The target is an NAD dependent epimerase/dehydratase family protein from Actinomycetes.

Target sequence: MRAAAGDGVRSVGRARPGIVEGRAGGLPTMVPDGPRDADGALVLPGSGDQHWTTVYADDLGRLYALALASAESGSYYLGVNGQNPTVREIGGAGSRGTGRDCRVVGSPNEDTEARLGPLAGAFDLDQQATGAKARSELGWAPTGPSLLEELSSGSYATA

Starting minibinder: MIIFSFFRFPAELDGKEYNVTIRFVVDGNDLYQIVTARPPDDSPPLTIDLGLFDKDDNNIILEDR

Computed backbone of the complex, before any changes:
Amino acid sequence: MRAAAGDGVRSVGRARPGIVEGRAGGLPTMVPDGPRDADGALVLPGSGDQHWTTVYADDLGRLYALALASAESGSYYLGVNGQNPTVREIGGAGSRGTGRDCRVVGSPNEDTEARLGPLAGAFDLDQQATGAKARSELGWAPTGPSLLEELSSGSYATA
Amino acid sequence: MIIFSFFRFPAELDGKEYNVTIRFVVDGNDLYQIVTARPPDDSPPLTIDLGLFDKDDNNIILEDR
Repeated sequence: MRAAAGDGVRSVGRARPGIVEGRAGGLPTMVPDGPRDADGALVLPGSGDQHWTTVYADDLGRLYALALASAESGSYYLGVNGQNPTVREIGGAGSRGTGRDCRVVGSPNEDTEARLGPLAGAFDLDQQATGAKARSELGWAPTGPSLLEELSSGSYATA
Repeated sequence: MIIFSFFRFPAELDGKEYNVTIRFVVDGNDLYQIVTARPPDDSPPLTIDLGLFDKDDNNIILEDR
């Protein structure tokens, strides 16, 4: 992560967000909106055992404001809520929130690549993080709903 | 380089409303999440280049990076 350089842009610490969620937007919908097999189970990208780091959109905005205001130049922060849901959990929660069959099945790398093309590598990554540094150094407090809450009963839900 | 999707929202700190834009960009076989936080005045925005979806970051517990 880098602050943009150039005309008047102040160099500040870096913040690497997790997958941004909330407000019915972003990449998370692509998991539960995936294809269903002949039995109705949701076909996941990858095995489903991989974790996504996540962050609620409004919490991330506050992190960037704090980093702009107070971070030491060159500092590095993870903008994540520390929950680290698996893709299996994401698929199940999204299916539940839309009244669909909650069963999920992983897919081999070849099938994931055929379906998702250049996105396959990103969706199959296994990443976890706590976000403790931003909390302790910037006073950042992610308080928004989790991705699983947003999918099952929040802004993404229709059931 | 193709902009695949974007996500835009307001965020407030100390009475100031920031506009945060997240762009999801495909470039070759890589997906990037690029975040820009724009303050309400003419101050320069903070733009963060993210290798969030870098294939080399697989199976990593990400702390203190």

Every structure here is a prediction and every binding outcome is inferred from those predictions, with nothing measured.

The first trial is F24M/N58I, and if tested it should come out behind the starting design, our initial parent. The binder trades an aromatic ring in its second strand for a flexible methionine, and a polar loop residue for a branched hydrophobic one. Neither version settles convincingly on the target, so there are no contacts to explain the difference. We keep the parent.

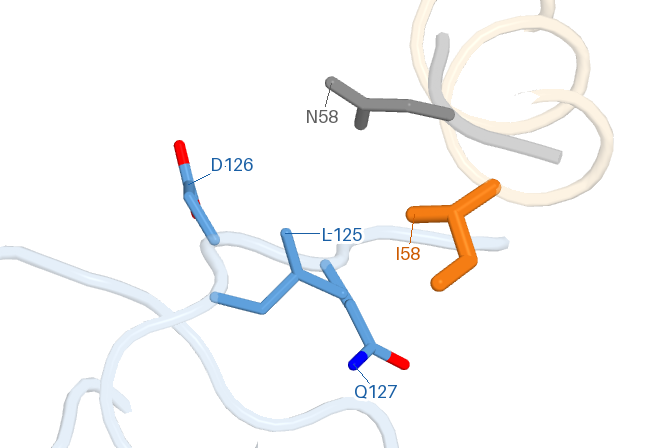
N58I near target Leu125, Asp126 and Gln127, with the old binder laid onto the new pose, the old side chain gray, the new one orange and target residues blue. Throughout, dashed lines are the polar contacts of just the one model drawn; the description keeps to bonds found in a majority of the models.

In this model, F7Y appears to leave the binder better at binding the target. Where the parent has no reliable placement, Tyr7 in the first strand now lies against target Val20, Gly22, Arg23, Gly25, Gly26 and Ala57, and hydrogen bonds to the backbone of Val20 and those glycines. A glycine-rich loop leaves its main chain exposed, offering a ring room to lie close and a hydroxyl something to bond with. That may be what settles the pose in this background. The F7Y design becomes the parent.

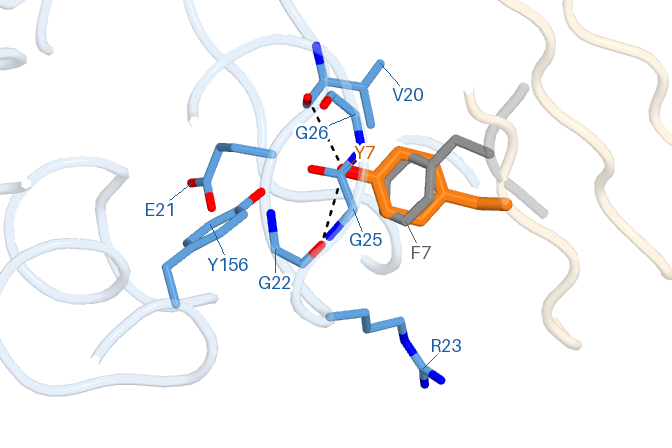
F7Y beside target Val20, Glu21, Gly22, Arg23, Gly25, Gly26 and Tyr156.

For V35A/P44E, the computed result is weaker binding. In the parent, Val35 on the third strand rests against target Tyr64, and Pro44 in the following loop meets target Gly8 and Val9. With both substitutions, the binder's position becomes uncertain. Alanine offers less hydrophobic surface, and glutamate replaces a rigid ring with a mobile charge. Either could be responsible, and we keep neither.

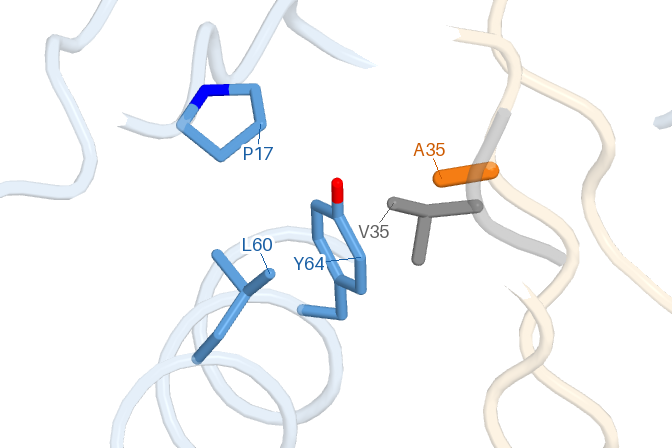
V35A with target Pro17, Leu60 and Tyr64.

If V20K is tested, it should fall far behind the parent. The binder's Val20, on the second strand, sits against Gly61 in a target helix, and with lysine there the model no longer finds a dependable pose. A helical glycine leaves a shallow hollow that suits a compact nonpolar group. Lysine probably brings too much length, along with a charge that is costly to bury. Valine stays.

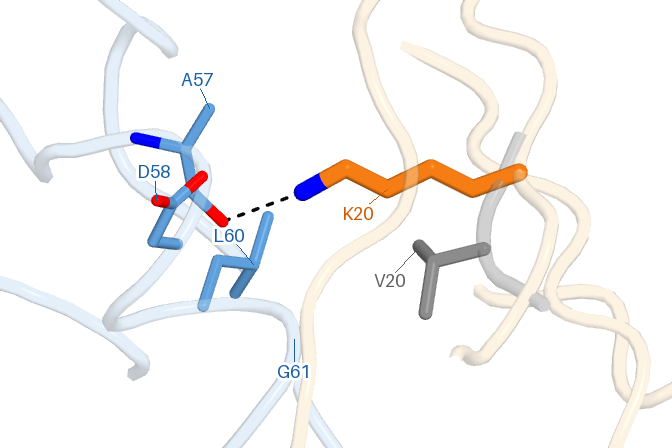
V20K with target Ala57, Asp58, Leu60 and Gly61.

I48N appears, in this model, to improve binding. Ile48 in the binder's long loop makes only nonpolar contact with target Tyr64, whereas Asn48 stays against that residue and also hydrogen bonds to it. Tyrosine has a polar tip as well as a ring, and a small amide plausibly makes better use of that combination. Asn48 joins Tyr7 in the parent.

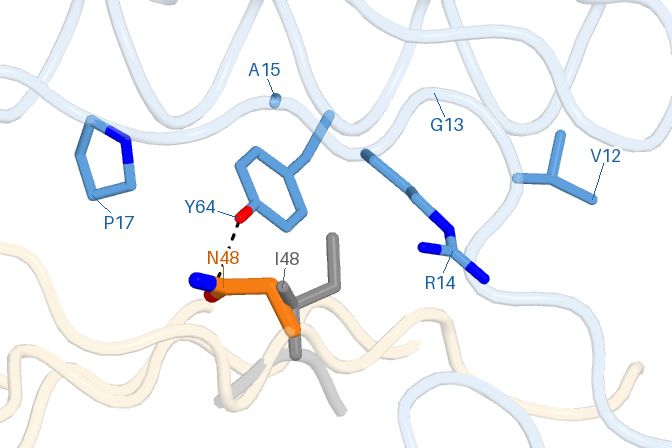
I48N among target Val12, Gly13, Arg14, Ala15, Pro17 and Tyr64.

The calculation for S5Q/A11V gives tighter binding. Both positions are on the first strand. Ser5 only grazes target Gly26, but the longer Gln5 lies against Gly25 and hydrogen bonds to the Gly26 backbone. Val11 keeps alanine's contact with target Gly61 and extends it to Arg62. Elsewhere, binder Asp49 gains a salt bridge to target Arg14, while binder Pro39 leaves target Leu68. Each new side chain seems to close a small gap, though we cannot divide the credit between them. Both are carried forward.

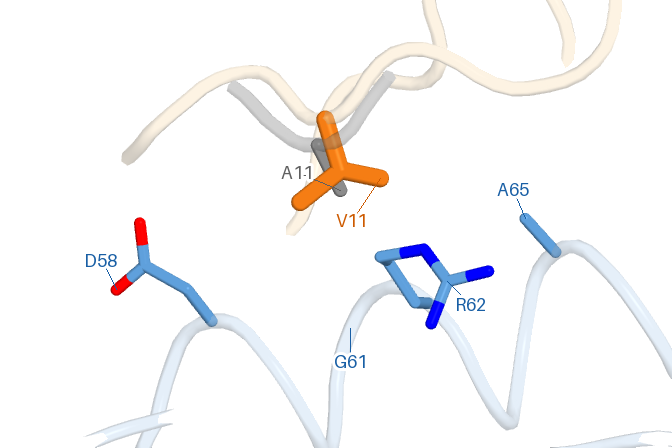
A11V against target Asp58, Gly61, Arg62 and Ala65.

Tested on this new parent, I60Q should come out about level. The binder's Ile60, in its C-terminal loop, makes a main-chain hydrogen bond with target Gln128. Gln60 keeps it and shows another to Asp126, while the salt bridge from binder Asp49 to target Arg14 drops out. Since this position binds through its backbone, the side chain probably matters little. The parent keeps isoleucine.

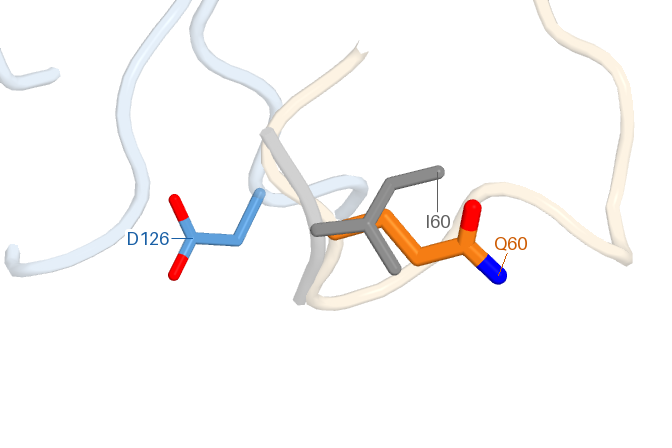
I60Q next to target Asp126.

In this model, N29E/L46K leaves the binder worse at binding. Loop position 29 only brushes target Pro118, whether it is asparagine or glutamate. Leu46, in the long loop, touches target Val12, Tyr64 and Leu68, and Lys46 retains only Leu68. Binder Tyr18 also loses its contact with Leu68. Putting a charge into this hydrophobic cluster is the likelier cause, but the pair does not isolate it. Both substitutions are dropped.

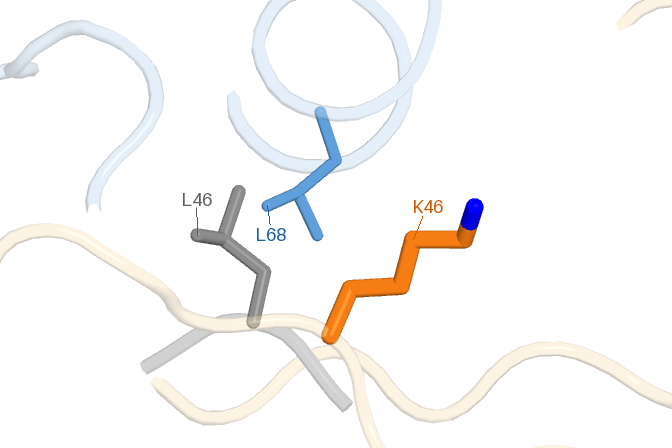
L46K beside target Leu68, with the old binder laid onto the new pose.

Computed for L50D, binding is tighter. Leu50 in the long loop simply leans on target Tyr76. Asp50 stays in contact, adds a hydrogen bond to that tyrosine, and lies against target Arg16 in a salt bridge. Binder Val35 also picks up target Pro17, while binder Gln33 loses a contact with target Val20. An arginine beside a tyrosine hydroxyl makes a good site for a carboxylate, and aspartate seems well placed to engage both. Asp50 goes into the parent.

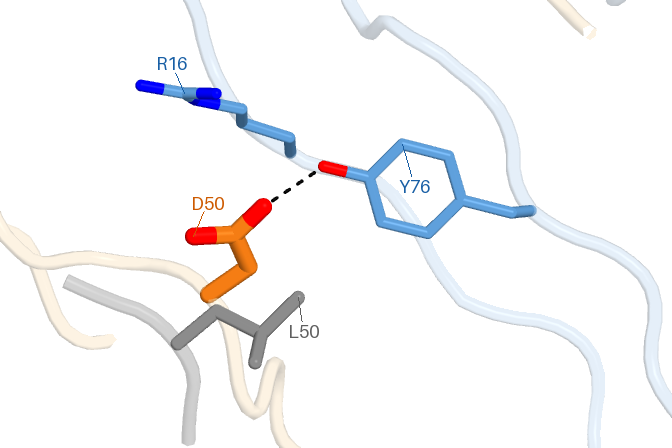
L50D with target Arg16 and Tyr76.

If V35I is tested, it should rank behind the parent. Val35 on the third strand touches target Pro17 and Tyr64. Ile35 keeps both and reaches Leu60, and binder Gln33 regains its contact with target Val20. The added contacts do not explain the loss. The extra carbon may crowd a site that valine already fills, but that is conjecture. We stay with valine.

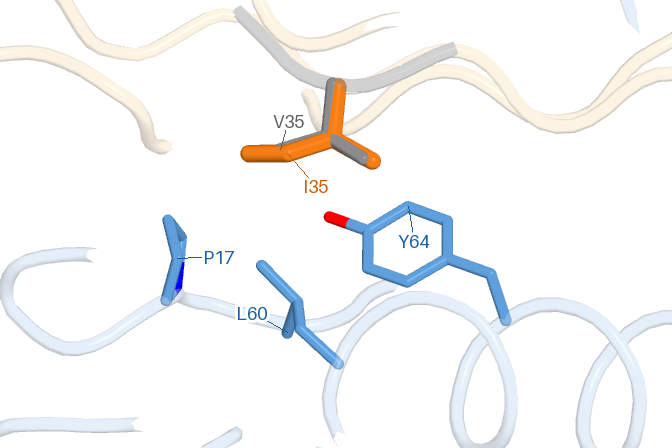
V35I among target Pro17, Leu60 and Tyr64.

F9V/A37L appears to leave the modelled binder far worse at binding. In the parent, Phe9 on the first strand spans target Arg23, Ala57 and Asp58, while Ala37 on the third sits against target Tyr64. The variant cannot be placed with any confidence. Valine gives up a broad aromatic surface and leucine adds bulk where a methyl group already makes contact, so a cavity, a clash or both could be at work. Neither substitution is kept.

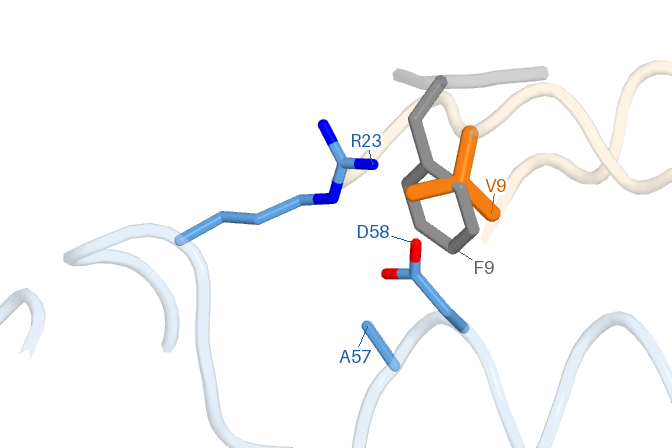
F9V with target Arg23, Ala57 and Asp58.

For D49A, the calculation points to weaker binding. Asp49 in the long loop lies against target Arg2 and Arg14 and forms a salt bridge with the latter, whereas Ala49 holds on to nothing consistently. The neighboring Asp50 takes up a bridge to Arg14, and the sheet's contacts shift as well: binder Phe24 and Gln33 gain target Val20, Gln5 and Tyr7 lose close contact with target Gly26, and Phe24 leaves target Leu27. One aspartate apparently cannot do the work of two on this arginine-rich surface, so Asp49 remains.

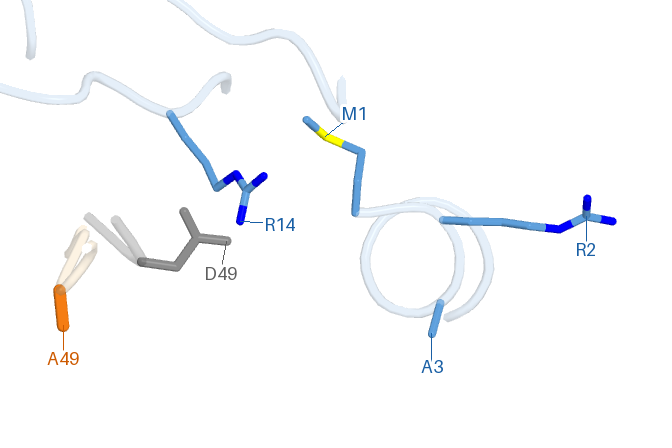
D49A near target Met1, Arg2, Ala3 and Arg14.

Y7F, which undoes the earlier substitution, should test about level with the parent. Phe7 still covers target Val20, Arg23, Gly25, Gly26 and Ala57, but gives up Gly22 and the hydrogen bonds to the glycine loop. Binder Gln33 gains target Val20, and binder Phe53 loses target Leu125. This qualifies our earlier reading. The hydroxyl seems to help when the binder has little else to orient it, but with the rest of the interface strengthened, the ring appears to be enough. Tyr7 stays in the parent.

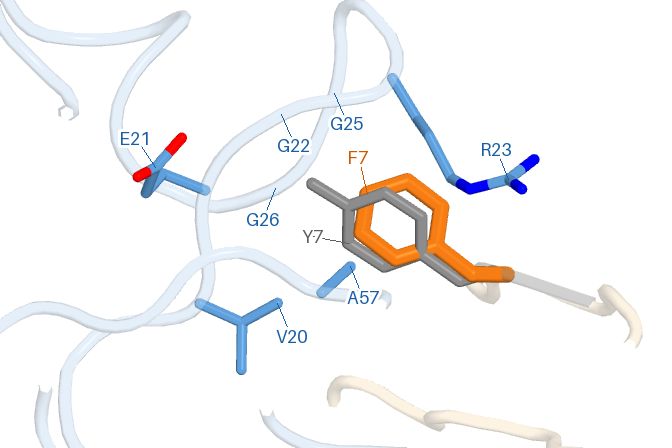
Y7F against target Val20, Glu21, Gly22, Arg23, Gly25, Gly26 and Ala57.

In this model, F4N appears to weaken binding. Phe4, early in the first strand, lies against target Leu27 and Leu119, and Asn4 makes no lasting contact. Binder Ile3 takes up both leucines and binder Met1 reaches Leu119, without recovering the loss. These leucine side chains offer an amide nothing to hydrogen bond with, so the site probably needs a large nonpolar group. We keep Phe4.

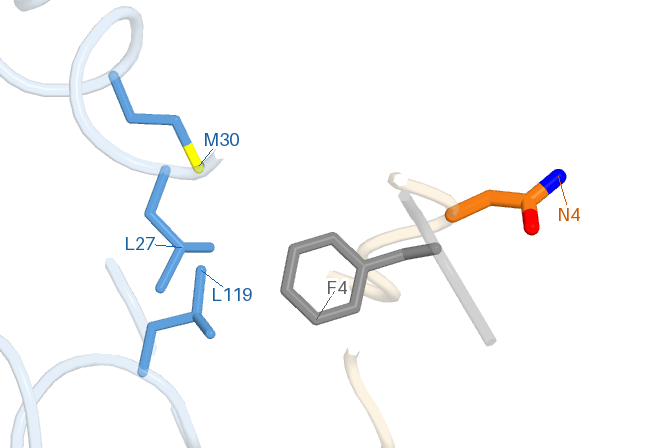
F4N with target Leu27, Met30 and Leu119.

The computed outcome of L62N is weaker binding. Leu62, near the binder's C-terminus, rests against target Arg16 and Gln127 and makes a main-chain hydrogen bond with Gln128. Asn62 loses these and merely skims target Leu78. Binder Ile60 also loses its backbone bond to Gln128, and binder Asp50 and Val35 lose close contact with target Tyr76 and Pro17, respectively. Although its partners are polar, leucine probably nestles against their aliphatic stems and holds the tail in register. It is retained.

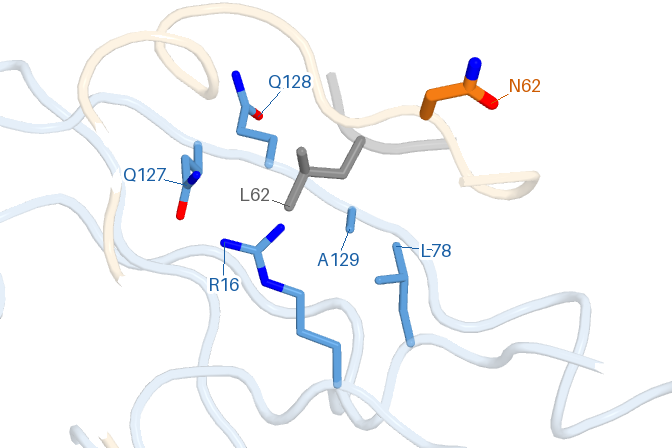
L62N among target Arg16, Leu78, Gln127, Gln128 and Ala129.

If D50E is tested, it should come out behind the parent. Glu50 preserves the contact and hydrogen bond with target Tyr76, but lets go of Arg16 and forms its salt bridge with Arg2 instead. The charge is the same, so the difference is probably one of reach, with the extra methylene carrying the carboxylate away from Arg16. Leucine does not engage that arginine either, and aspartate is predicted to beat both. Asp50 stays.

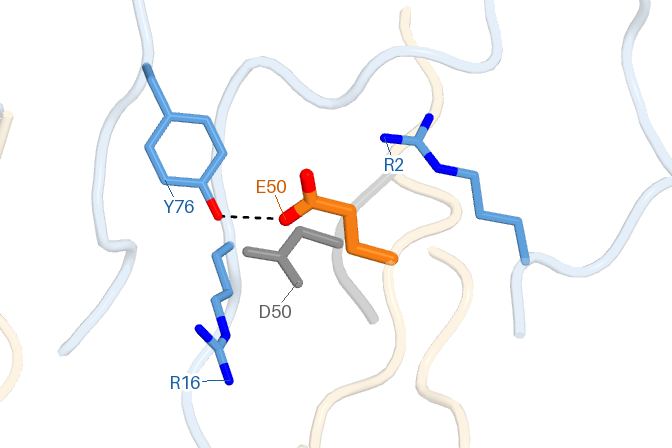
D50E with target Arg2, Arg16 and Tyr76.

The best design overall is therefore the parent carrying S5Q/F7Y/A11V/I48N/L50D. It is predicted to bind far better than the start, and its interface is modelled with confidence.

Final sequence: MIIFQFYRFPVELDGKEYNVTIRFVVDGNDLYQIVTARPPDDSPPLTNDDGLFDKDDNNIILEDR

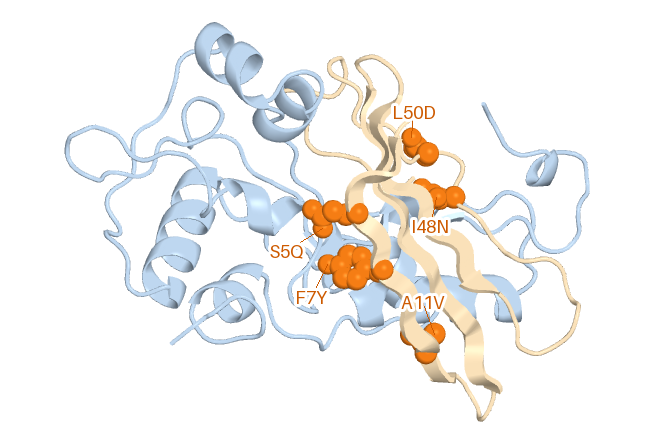
The whole final complex, with the target pale blue, the binder pale orange and the side chains that differ from the start as orange spheres.

Against this target, the predictions favor a largely nonpolar sheet face with side chains of carefully matched size. Binder position 4 wants a large hydrophobe for target Leu27 and Leu119, and position 7 an aromatic ring for the glycine-rich loop, with the hydroxyl optional once the interface is established. Positions 20 and 35 do best with valine, against target Gly61 and the Pro17 and Tyr64 patch, respectively. Binder Gln5, Phe9, Val11, Ala37 and Leu46 are also favored, though each is tested only as half of a pair.

In the loops, the predictions favor short polar side chains where the target offers a partner: binder Asn48 for Tyr64, Asp49 for Arg14, and Asp50 for Arg16 and Tyr76. The binder's tail pairs with the target backbone at Asp126 and Gln128, accepting either isoleucine or glutamine at position 60 but preferring leucine at 62. The changes they argue against are putting a charge or an amide on the nonpolar anchors, removing the acid at 49, and adding even one carbon at 35 or 50.